# Working through an antibody interface with HPr

The starting design is an antibody Fv modelled against the phosphocarrier protein HPr from a gammaproteobacterium. Its heavy and light chains meet over a largely helical face of the target.

Target sequence: MSEPMVIRHCCKIVNNHGLHTRSAAAIVELAKRFQCSIVLSSDKGESDATDMLRLMLLEASIDKEICIEASGEGAKEAVIAMTELIETGFGE

Starting design: VH: EVQLQESGAELVRPGTSVKMSCKAAGYTFTIYFLGWVKQRPGHGLEWIGDILLNSGYKNYNEKFKGKATLTADTSSSTAYMQLSSLTSEDSALYYCARIVISAKEPGPYWGQGTLVTVSA VL: DIVMTQSPASLSASVGETVTITCRASENIDDDVTWYQQKQGKSPQLLVYNNDELAEGVPSRFSGSGSGTQFSLKINSLQPEDFGSYYCQHYGKGTITFGTGTKLEIK

Predicted starting complex, target first:
Amino acid sequence: MSEPMVIRHCCKIVNNHGLHTRSAAAIVELAKRFQCSIVLSSDKGESDATDMLRLMLLEASIDKEICIEASGEGAKEAVIAMTELIETGFGE
Amino acid sequence: EVQLQESGAELVRPGTSVKMSCKAAGYTFTIYFLGWVKQRPGHGLEWIGDILLNSGYKNYNEKFKGKATLTADTSSSTAYMQLSSLTSEDSALYYCARIVISAKEPGPYWGQGTLVTVSA
Amino acid sequence: DIVMTQSPASLSASVGETVTITCRASENIDDDVTWYQQKQGKSPQLLVYNNDELAEGVPSRFSGSGSGTQFSLKINSLQPEDFGSYYCQHYGKGTITFGTGTKLEIK
Repeated sequence: MSEPMVIRHCCKIVNNHGLHTRSAAAIVELAKRFQCSIVLSSDKGESDATDMLRLMLLEASIDKEICIEASGEGAKEAVIAMTELIETGFGE
Repeated sequence: EVQLQESGAELVRPGTSVKMSCKAAGYTFTIYFLGWVKQRPGHGLEWIGDILLNSGYKNYNEKFKGKATLTADTSSSTAYMQLSSLTSEDSALYYCARIVISAKEPGPYWGQGTLVTVSA
Repeated sequence: DIVMTQSPASLSASVGETVTITCRASENIDDDVTWYQQKQGKSPQLLVYNNDELAEGVPSRFSGSGSGTQFSLKINSLQPEDFGSYYCQHYGKGTITFGTGTKLEIK
């Protein structure tokens, strides 16, 4: 019975279009590669990283803060990868 | 242009091991998984597993645990797959594929395949 | 484990016909289906992602649809270059599952 290790990191949206359909899909694709639970949050709420509709409700535009929280197997790797995806503007 | 370059065909004996490689050229980003897919005539495509190149984080298909071992060398952008205890059922074409995470263009890109023939 | 079963396993059709290939998932996978085309001697090529979005360069005669456990790839007005094998695929959490495959042959 091990304690879940929770890893948290906050970063900012850097692309002009922010979080939109294609960038939300990229978050979902990345999250699905990891076994761990991943939650994204903004000042508008939070969403599981695999929930495309709730991700859109975060209303994350350029310069908005997004926080990533992960727990379970591979949580550290997931937070690092998700941070990189966001900070490179989702490859835009 | 992105290219995946797989190692050459292998002719090997039962009971031995083989290690094949997949080199990713033209990349400067670190957020991608290199995956391995088996194809035999009459069996379609089977995912073996994938590896996050820069951290070594891995996913395996349960059917291939104990058969396949995935590793990566970040400095050379190369993923490796070793198959152990070879039998005739391991004779197949083995593709590597890059799973790219991007809002701009969905993946994957596939290599040309490595043919493994297990023969006594 | 999710199983993806395609129907039919093999299909013969003439140029100009419309065909539909189906993919059944053993459990609900929402809209998370990808379709590939594989021509003989070539590696697979992406056709459709996210159930119904065409990959770049794919002609509009291809379309994907479905939800839950039942998905389809439709090819309107078959062209000579459309013959080959087709696979559906699902990305699960830490897994990738391919369908059983459908071989599309010229009649």

Numbering runs sequentially along each chain. Every structure and binding effect here comes from computation rather than experiment.

The target's R33 forms a salt bridge with heavy-chain D50 and lies against heavy-chain F33 and light-chain I96. Heavy-chain F33, L52 and Y57 surround the target's F34. Heavy-chain I31 and I101 cover helical surface around the target's L85, while light-chain CDR-L3 hydrogen-bonds along the target's A31 to C36. This is the first working design, and each step mutates the best design so far.

## Step 1

Q: Would you expect heavy-chain F33D and D50Y to loosen the hold on the target?

A: Yes, the predicted hold is far looser, and no reliable pose emerges. The mutations remove the ring against the target's R33 and F34 and the acid paired with R33. Swapping the places of acid and aromatic apparently cannot rebuild that arrangement.

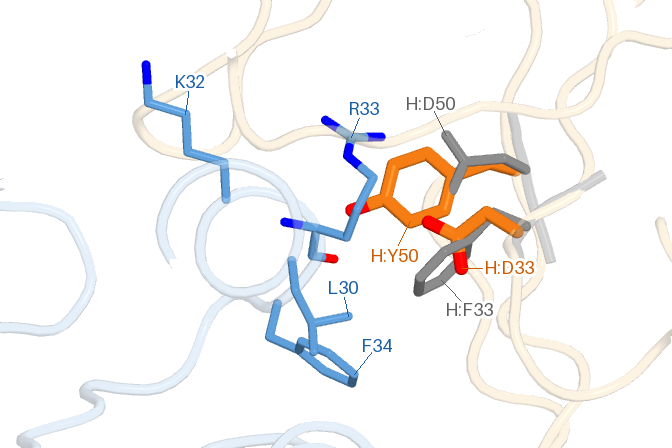
Heavy-chain F33D and D50Y overlaid on the earlier pose near the target's R33 and F34, with old side chains gray, new ones orange and target residues blue. The close-ups each come from a single predicted structure, whose polar contacts are dashed; the discussion ignores those that don't recur across predictions.

## Step 2

Q: Is the variant with heavy-chain I101Y and light-chain K93N and I96E a predicted improvement?

A: No, it is on par and is not kept. Light-chain E96 gains a salt bridge to the target's R33, but light-chain N93 loses the lysine's hydrogen bonds. Heavy-chain Y101 keeps the target's E29 and L30 while releasing A26 and L85. Gains and losses may cancel.

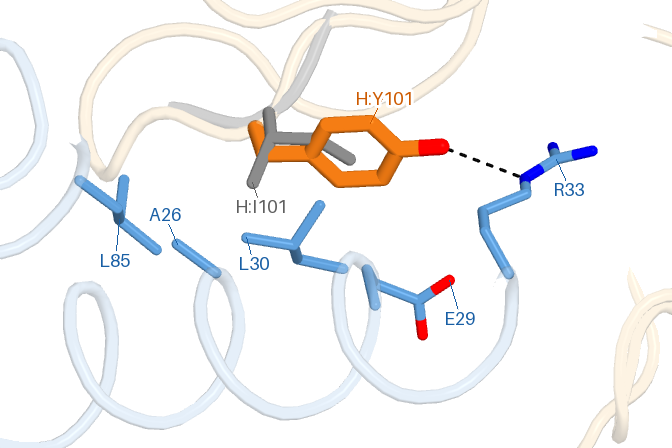
Heavy-chain I101Y near the target's A26, E29, L30 and L85.

## Step 3

Q: Do heavy-chain I101M and A103W with light-chain G92D leave the target bound more firmly?

A: No, less firmly in the model. Heavy-chain M101 only grazes the target's E29, giving up the isoleucine's hydrophobic patch. Heavy-chain W103 reaches the target's A26 and L85 but loses the backbone bond to F90, and light-chain D92 loses its bond to the target's R33. Extra bulk seems poor compensation.

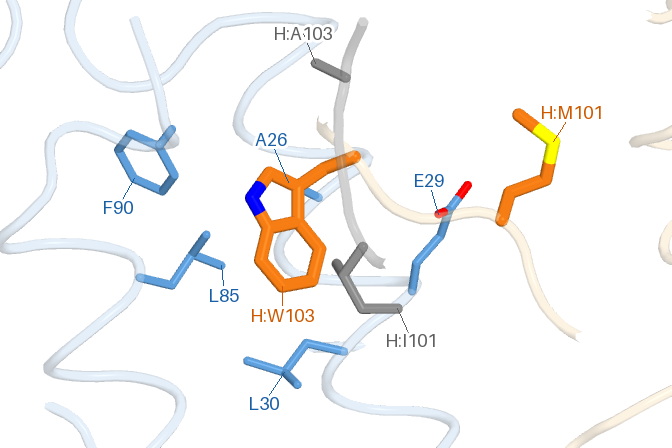
Heavy-chain A103W and I101M near the target's A26, L85 and F90, with the old binder overlaid on the new pose.

## Step 4

Q: Indicate whether heavy-chain D50K with light-chain G92L raises, lowers or preserves predicted binding.

A: It lowers it sharply, leaving no dependable pose. Lysine puts a positive charge where an acid paired with the target's R33, so repulsion is plausible. The leucine replaces a glycine whose backbone bonded to that same arginine, and may contribute.

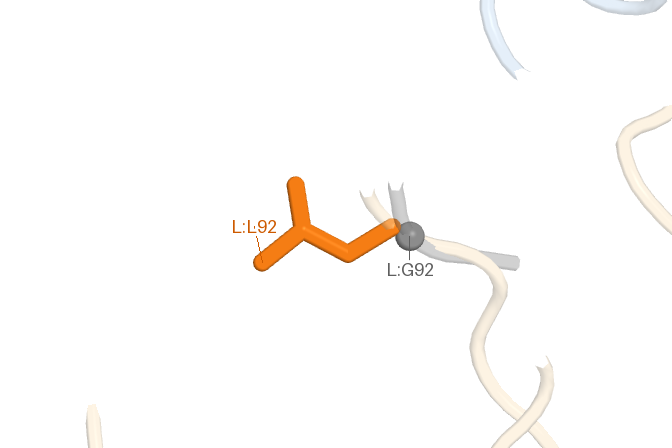
Light-chain G92L overlaid on the earlier pose, with no target residue close enough to draw.

## Step 5

Q: Are heavy-chain F29S and S102T with light-chain Y91E likely to hurt the interaction?

A: No, they are predicted to help, and all three enter the working design. Light-chain E91 keeps the backbone bond to the target's K32, though it approaches the like-charged E29. Heavy-chain S29 makes no steady contact, and T102 only brushes the target. Heavy-chain T30 and I99 gain packing against the target's E84 and R33 respectively, while heavy-chain A103 loses contacts. An acid may suit the target's basic K32 and R33, but the contacts do not clearly explain the gain.

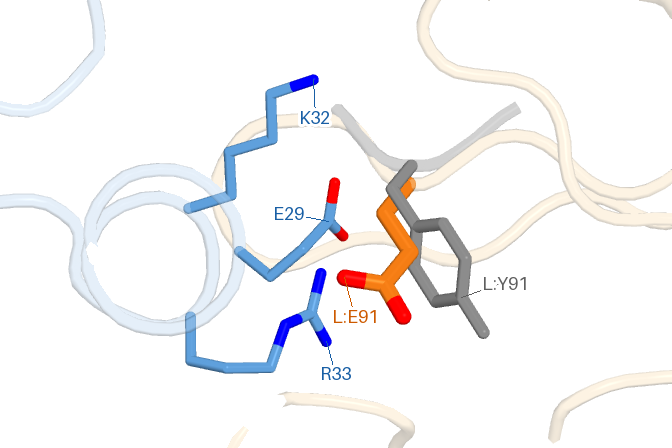
Light-chain Y91E near the target's E29, K32 and R33.

## Step 6

Q: What do light-chain G92K and G94P do to predicted affinity?

A: They leave it about unchanged and are not kept. Light-chain K92 loses the backbone bond to the target's R33. Light-chain P94 trades a bond to the target's K32 for one to R33 and nestles against R33 and Q35, perhaps making up the difference.

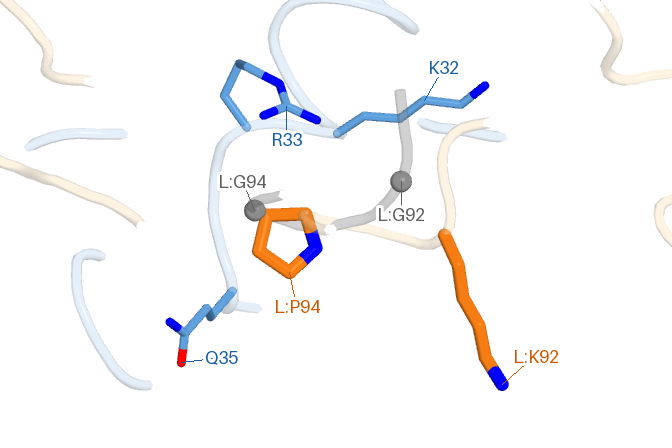
Light-chain G94P and G92K near the target's K32, R33 and Q35.

## Step 7

Q: Would you expect heavy-chain D50E and N54Y to loosen the hold?

A: Yes, the modelled hold loosens. Heavy-chain E50 still pairs with the target's R33, and Y54, like the asparagine, only skims the target's E84. However, heavy-chain F33 and L52 lose the target's F34, and heavy-chain Y57 loses its bond to the target's Q35. The longer acid or the new ring may displace these neighbours.

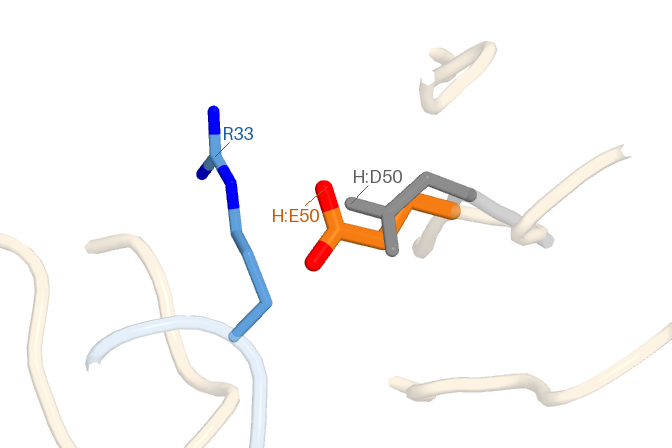
Heavy-chain D50E beside the target's R33.

## Step 8

Q: Is heavy-chain Y32F with light-chain Y49L a predicted improvement?

A: No, it is about level and is set aside. Heavy-chain Y32 lies against the target's L30, E84 and L85 and bonds to the L85 backbone, whereas phenylalanine makes no steady contact. New contacts from heavy-chain S29 and I31 may compensate. Light-chain position 49, in the framework, has no lasting contact either way.

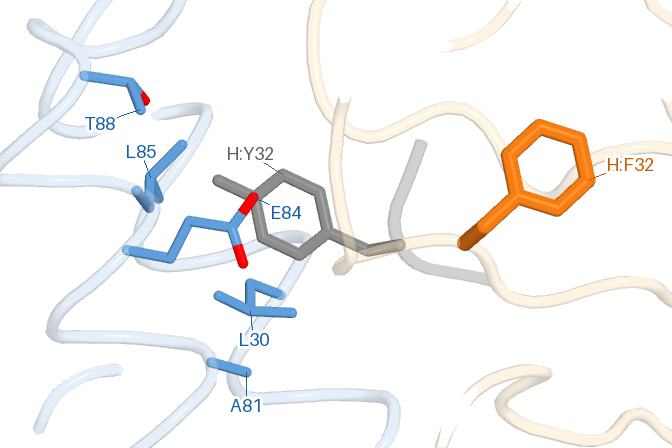
Heavy-chain Y32F near the target's L30, E84 and L85.

## Step 9

Q: Do heavy-chain I101R and K104W with light-chain K93W bind the target more firmly?

A: No, far less firmly by prediction. Heavy-chain R101 abandons the target's A26 and L30, a nonpolar patch that probably suits a charge poorly. Light-chain W93 exchanges the lysine's backbone bonds for contact with the target's K32 and T50. Heavy-chain W104 removes a like charge near the target's R22, evidently without rescuing the variant.

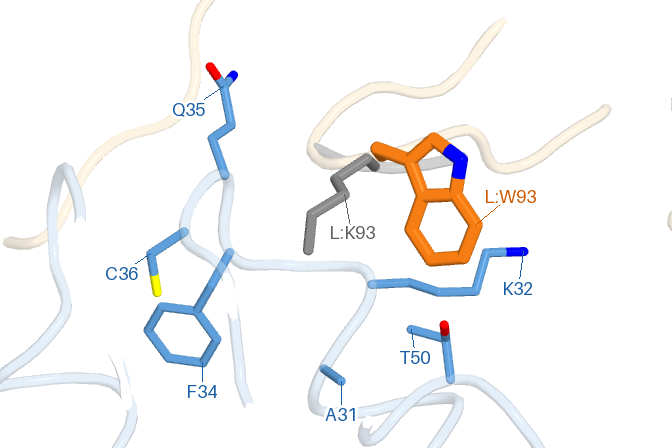
Light-chain K93W near the target's K32, F34, Q35 and T50.

## Step 10

Q: Do heavy-chain T30H and light-chain D32H raise, lower or preserve predicted binding?

A: They roughly preserve it and are not carried forward. Heavy-chain H30 adds hydrogen bonds to the target's E84. Light-chain H32 gives up a salt bridge to the target's K32 but replaces a like-charge approach to E29 with a hydrogen bond. Light-chain D30 takes over the bridge, which may explain the balance.

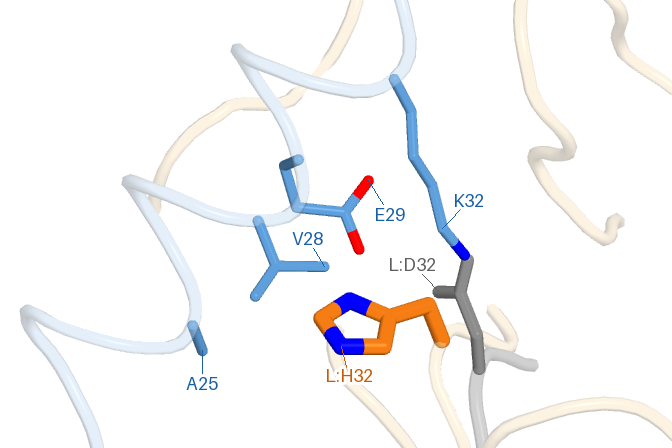
Light-chain D32H near the target's A25, V28, E29 and K32.

## Step 11

Q: Are heavy-chain P108L and light-chain K93I likely to hurt the interaction?

A: No, the model says they help, and both join the working design. Light-chain I93 loses the lysine's bonds to the target's A31, F34 and C36 backbone, and heavy-chain position 108 has no steady contact before or after. Elsewhere, heavy-chain S29, T30 and L52 gain contacts with the target's E84, I80 and E77 respectively. The benefit may be indirect, and neither mutation can be credited alone.

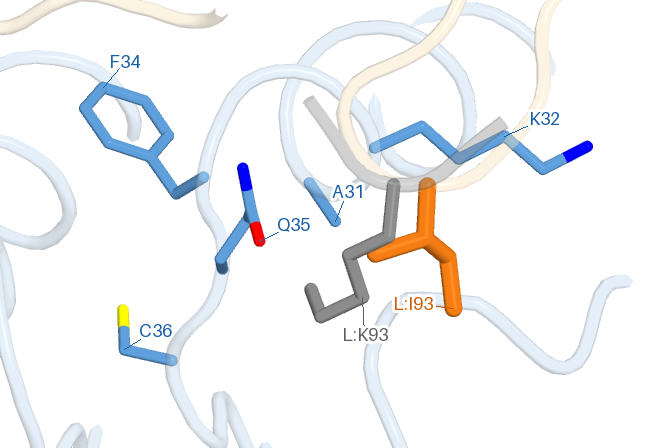
Light-chain K93I near the target's A31, F34, Q35 and C36.

## Step 12

Q: What do light-chain E53D, I93E and G94Y do to predicted affinity?

A: They lower it greatly, and the pose becomes uncertain. Shortening light-chain E53 could strain its salt bridge with the target's R22. Tyrosine could crowd the spot where light-chain G94 bonds to the target's K32 backbone. Without a trustworthy pose, these remain guesses.

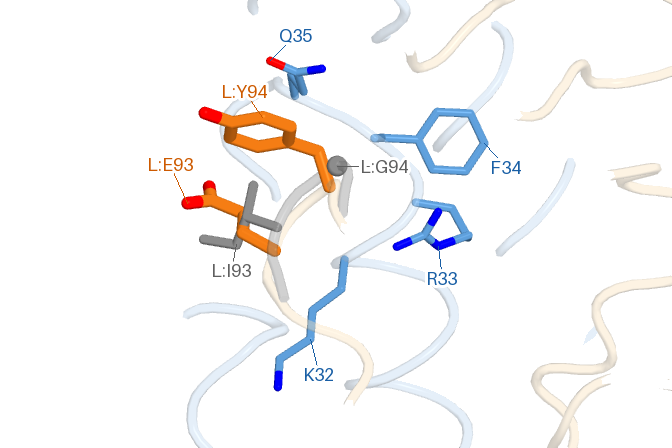
Light-chain I93E and G94Y overlaid on the earlier pose near the target's K32 to Q35.

## Step 13

Q: Would you expect heavy-chain S55M and N59Y with light-chain G94F to loosen the hold?

A: Yes, drastically in the prediction, with no convincing pose. Heavy-chain S55 sits against the target's E77, and heavy-chain N59 bonds to the target's R33 backbone and Q35. All three replacements are bulkier, so crowding is plausible.

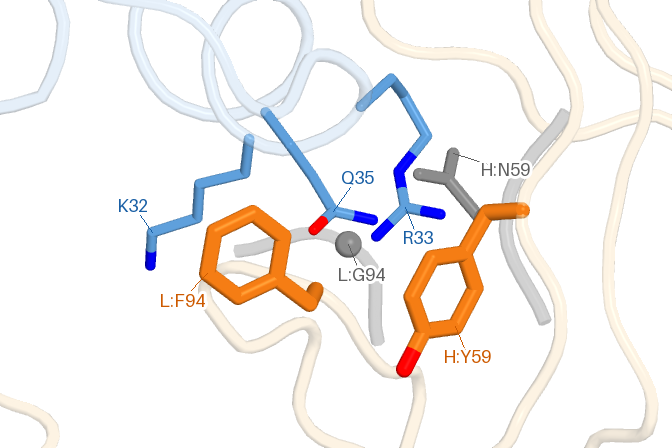
Light-chain G94F and heavy-chain N59Y overlaid on the earlier pose near the target's K32, R33 and Q35.

## Step 14

Q: Are heavy-chain T30P and P106G with light-chain I93D a predicted improvement?

A: No, they are a large setback, and the pose shifts. Proline has neither the hydroxyl nor the backbone NH of heavy-chain T30, and the bonds to the target's E84 vanish. Heavy-chain G106 loses a faint contact and may make CDR-H3 floppier. Light-chain D93 ends up grazing the target's T21.

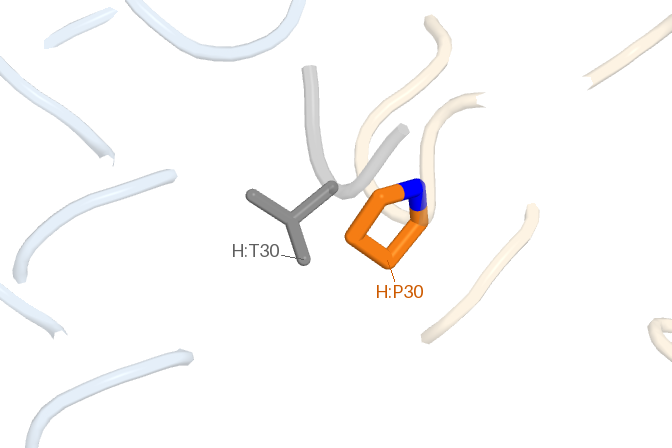
Heavy-chain T30P, with the old binder overlaid on the new pose and no target residue close enough to draw.

## Step 15

Q: Does heavy-chain F33K with light-chain I93T leave the target bound more firmly?

A: No, predicted binding is far weaker, with no settled pose. Light-chain I93 has only glancing contacts to lose. The likelier cause is the lysine, which replaces a ring against the target's F34 and brings positive charge toward R33.

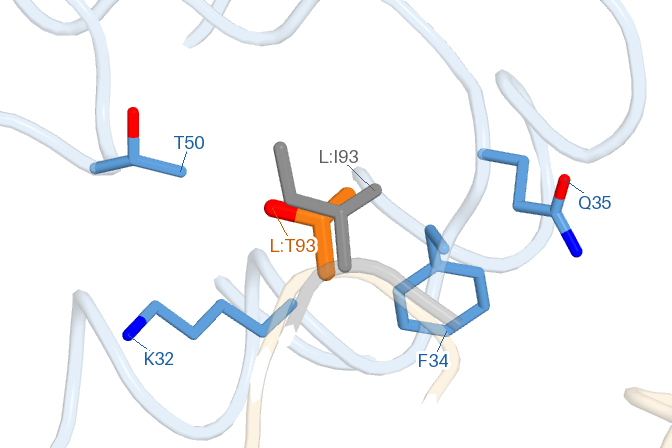
Light-chain I93T overlaid on the earlier pose near the target's K32, F34 and Q35.

## Step 16

Q: Do heavy-chain T102V and P106D with light-chain G92P raise, lower or preserve predicted binding?

A: They lower it steeply. Heavy-chain V102 loses contact with the target's G91, and heavy-chain D106 sets an acid near the target's E29. Light-chain P92 loses the backbone bond to the target's R33. Step 6 tolerates that loss, though with a replacement bond, so repulsion or altered loop shape may matter here.

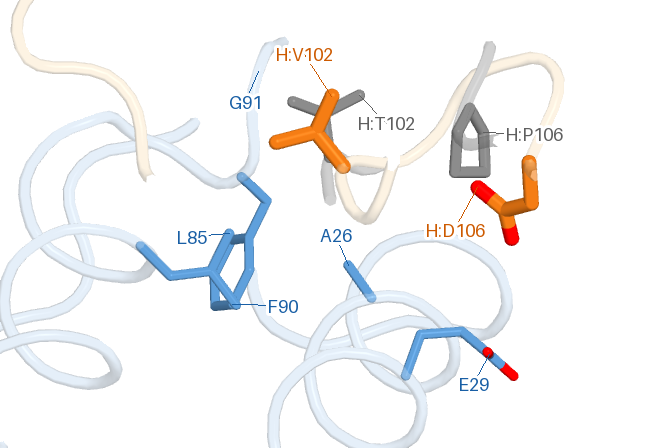
Heavy-chain T102V and P106D near the target's E29, L85 and G91.

## Step 17

Q: Are heavy-chain F33V and Y57F with light-chain I96F likely to hurt the interaction?

A: Yes, they are predicted to hurt it badly. Heavy-chain V33 and light-chain F96 still touch the target's R33, but the valine no longer reaches F34. Heavy-chain F57 stays against the target's F34 yet lacks the hydroxyl to bond with the Q35 backbone. Hydrophobicity alone seems insufficient here.

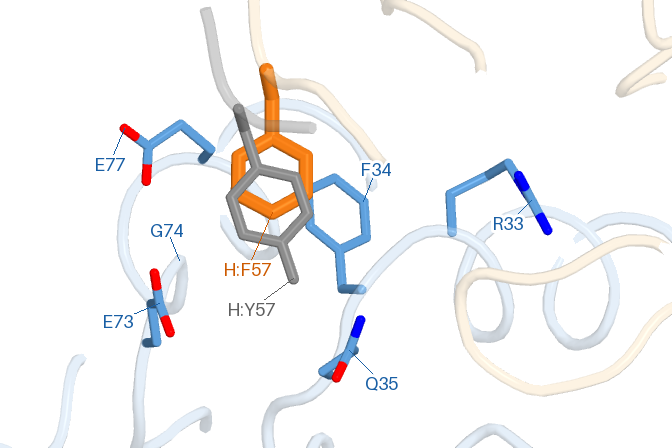
Heavy-chain Y57F near the target's F34, Q35, G74 and E77.

## Step 18

Q: What do heavy-chain Y57K and light-chain I93V and G94D do to predicted affinity?

A: They reduce it greatly. Heavy-chain K57 still touches the target's F34 and bonds to the R33 backbone, but loses E73, G74 and the Q35 bond. Light-chain D94 gains a bond to the target's Q35 as heavy-chain N59 loses one, and light-chain V93 remains marginal. Losing the tyrosine is again a plausible cause.

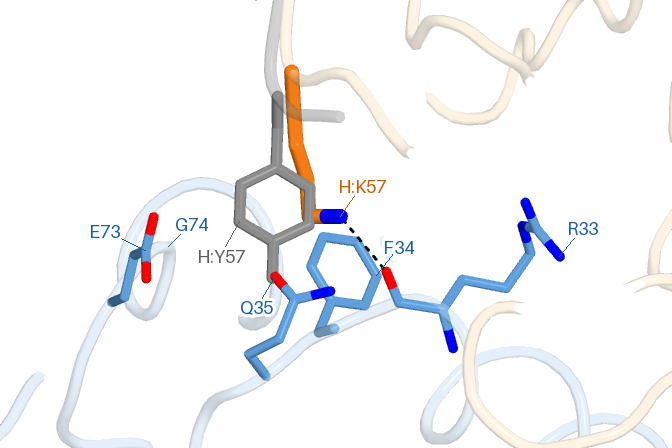
Heavy-chain Y57K near the target's R33, F34, Q35, E73 and G74.

## The resulting design

The best design is the one from step 11, carrying heavy-chain F29S, S102T and P108L and light-chain Y91E and K93I. It is predicted to bind far better than the start, with a confidently modelled interface.

Final design: VH: EVQLQESGAELVRPGTSVKMSCKAAGYTSTIYFLGWVKQRPGHGLEWIGDILLNSGYKNYNEKFKGKATLTADTSSSTAYMQLSSLTSEDSALYYCARIVITAKEPGLYWGQGTLVTVSA VL: DIVMTQSPASLSASVGETVTITCRASENIDDDVTWYQQKQGKSPQLLVYNNDELAEGVPSRFSGSGSGTQFSLKINSLQPEDFGSYYCQHEGIGTITFGTGTKLEIK

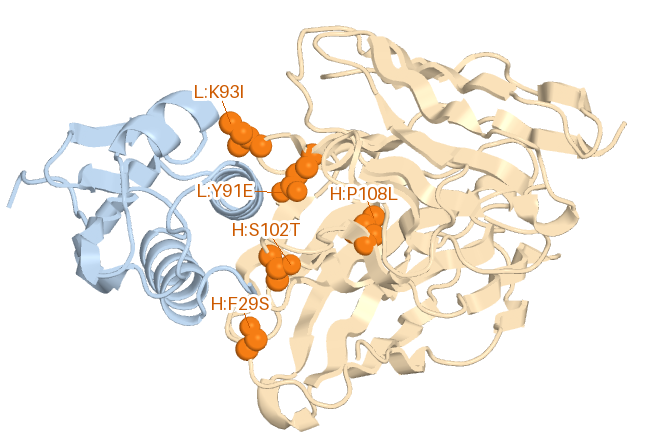
The final complex, with the target pale blue, the binder pale orange and side chains that differ from the start as orange spheres.

## What the predictions favor

Because every step combines mutations, preferences at individual positions are inferences.

The target's R33 and F34 appear central. The predictions favor a short acid at heavy-chain 50, a phenyl ring at heavy-chain 33, and tyrosine at heavy-chain 57, whose ring covers the target's F34 and whose hydroxyl can reach the Q35 backbone. Every variant altering one of these fares worse. Light-chain E91 adds another salt bridge to the target's R33 in the final model.

Around that centre, the models favor hydrogen-bond donors at heavy-chain 29 and 30 for the target's E84, and hydrophobic side chains at heavy-chain 31 and 101 against its L30. Light-chain acids at 32 and 53 pair with the target's K32 and R22 respectively. Light-chain 93 can do without lysine's hydrogen bonds, and light-chain 94 does best as glycine or proline.

The predictions argue against positive charge at heavy-chain 33, 50 or 101, aromatic bulk at light-chain 94, proline at heavy-chain 30, and another acid near the target's E29 at heavy-chain 106.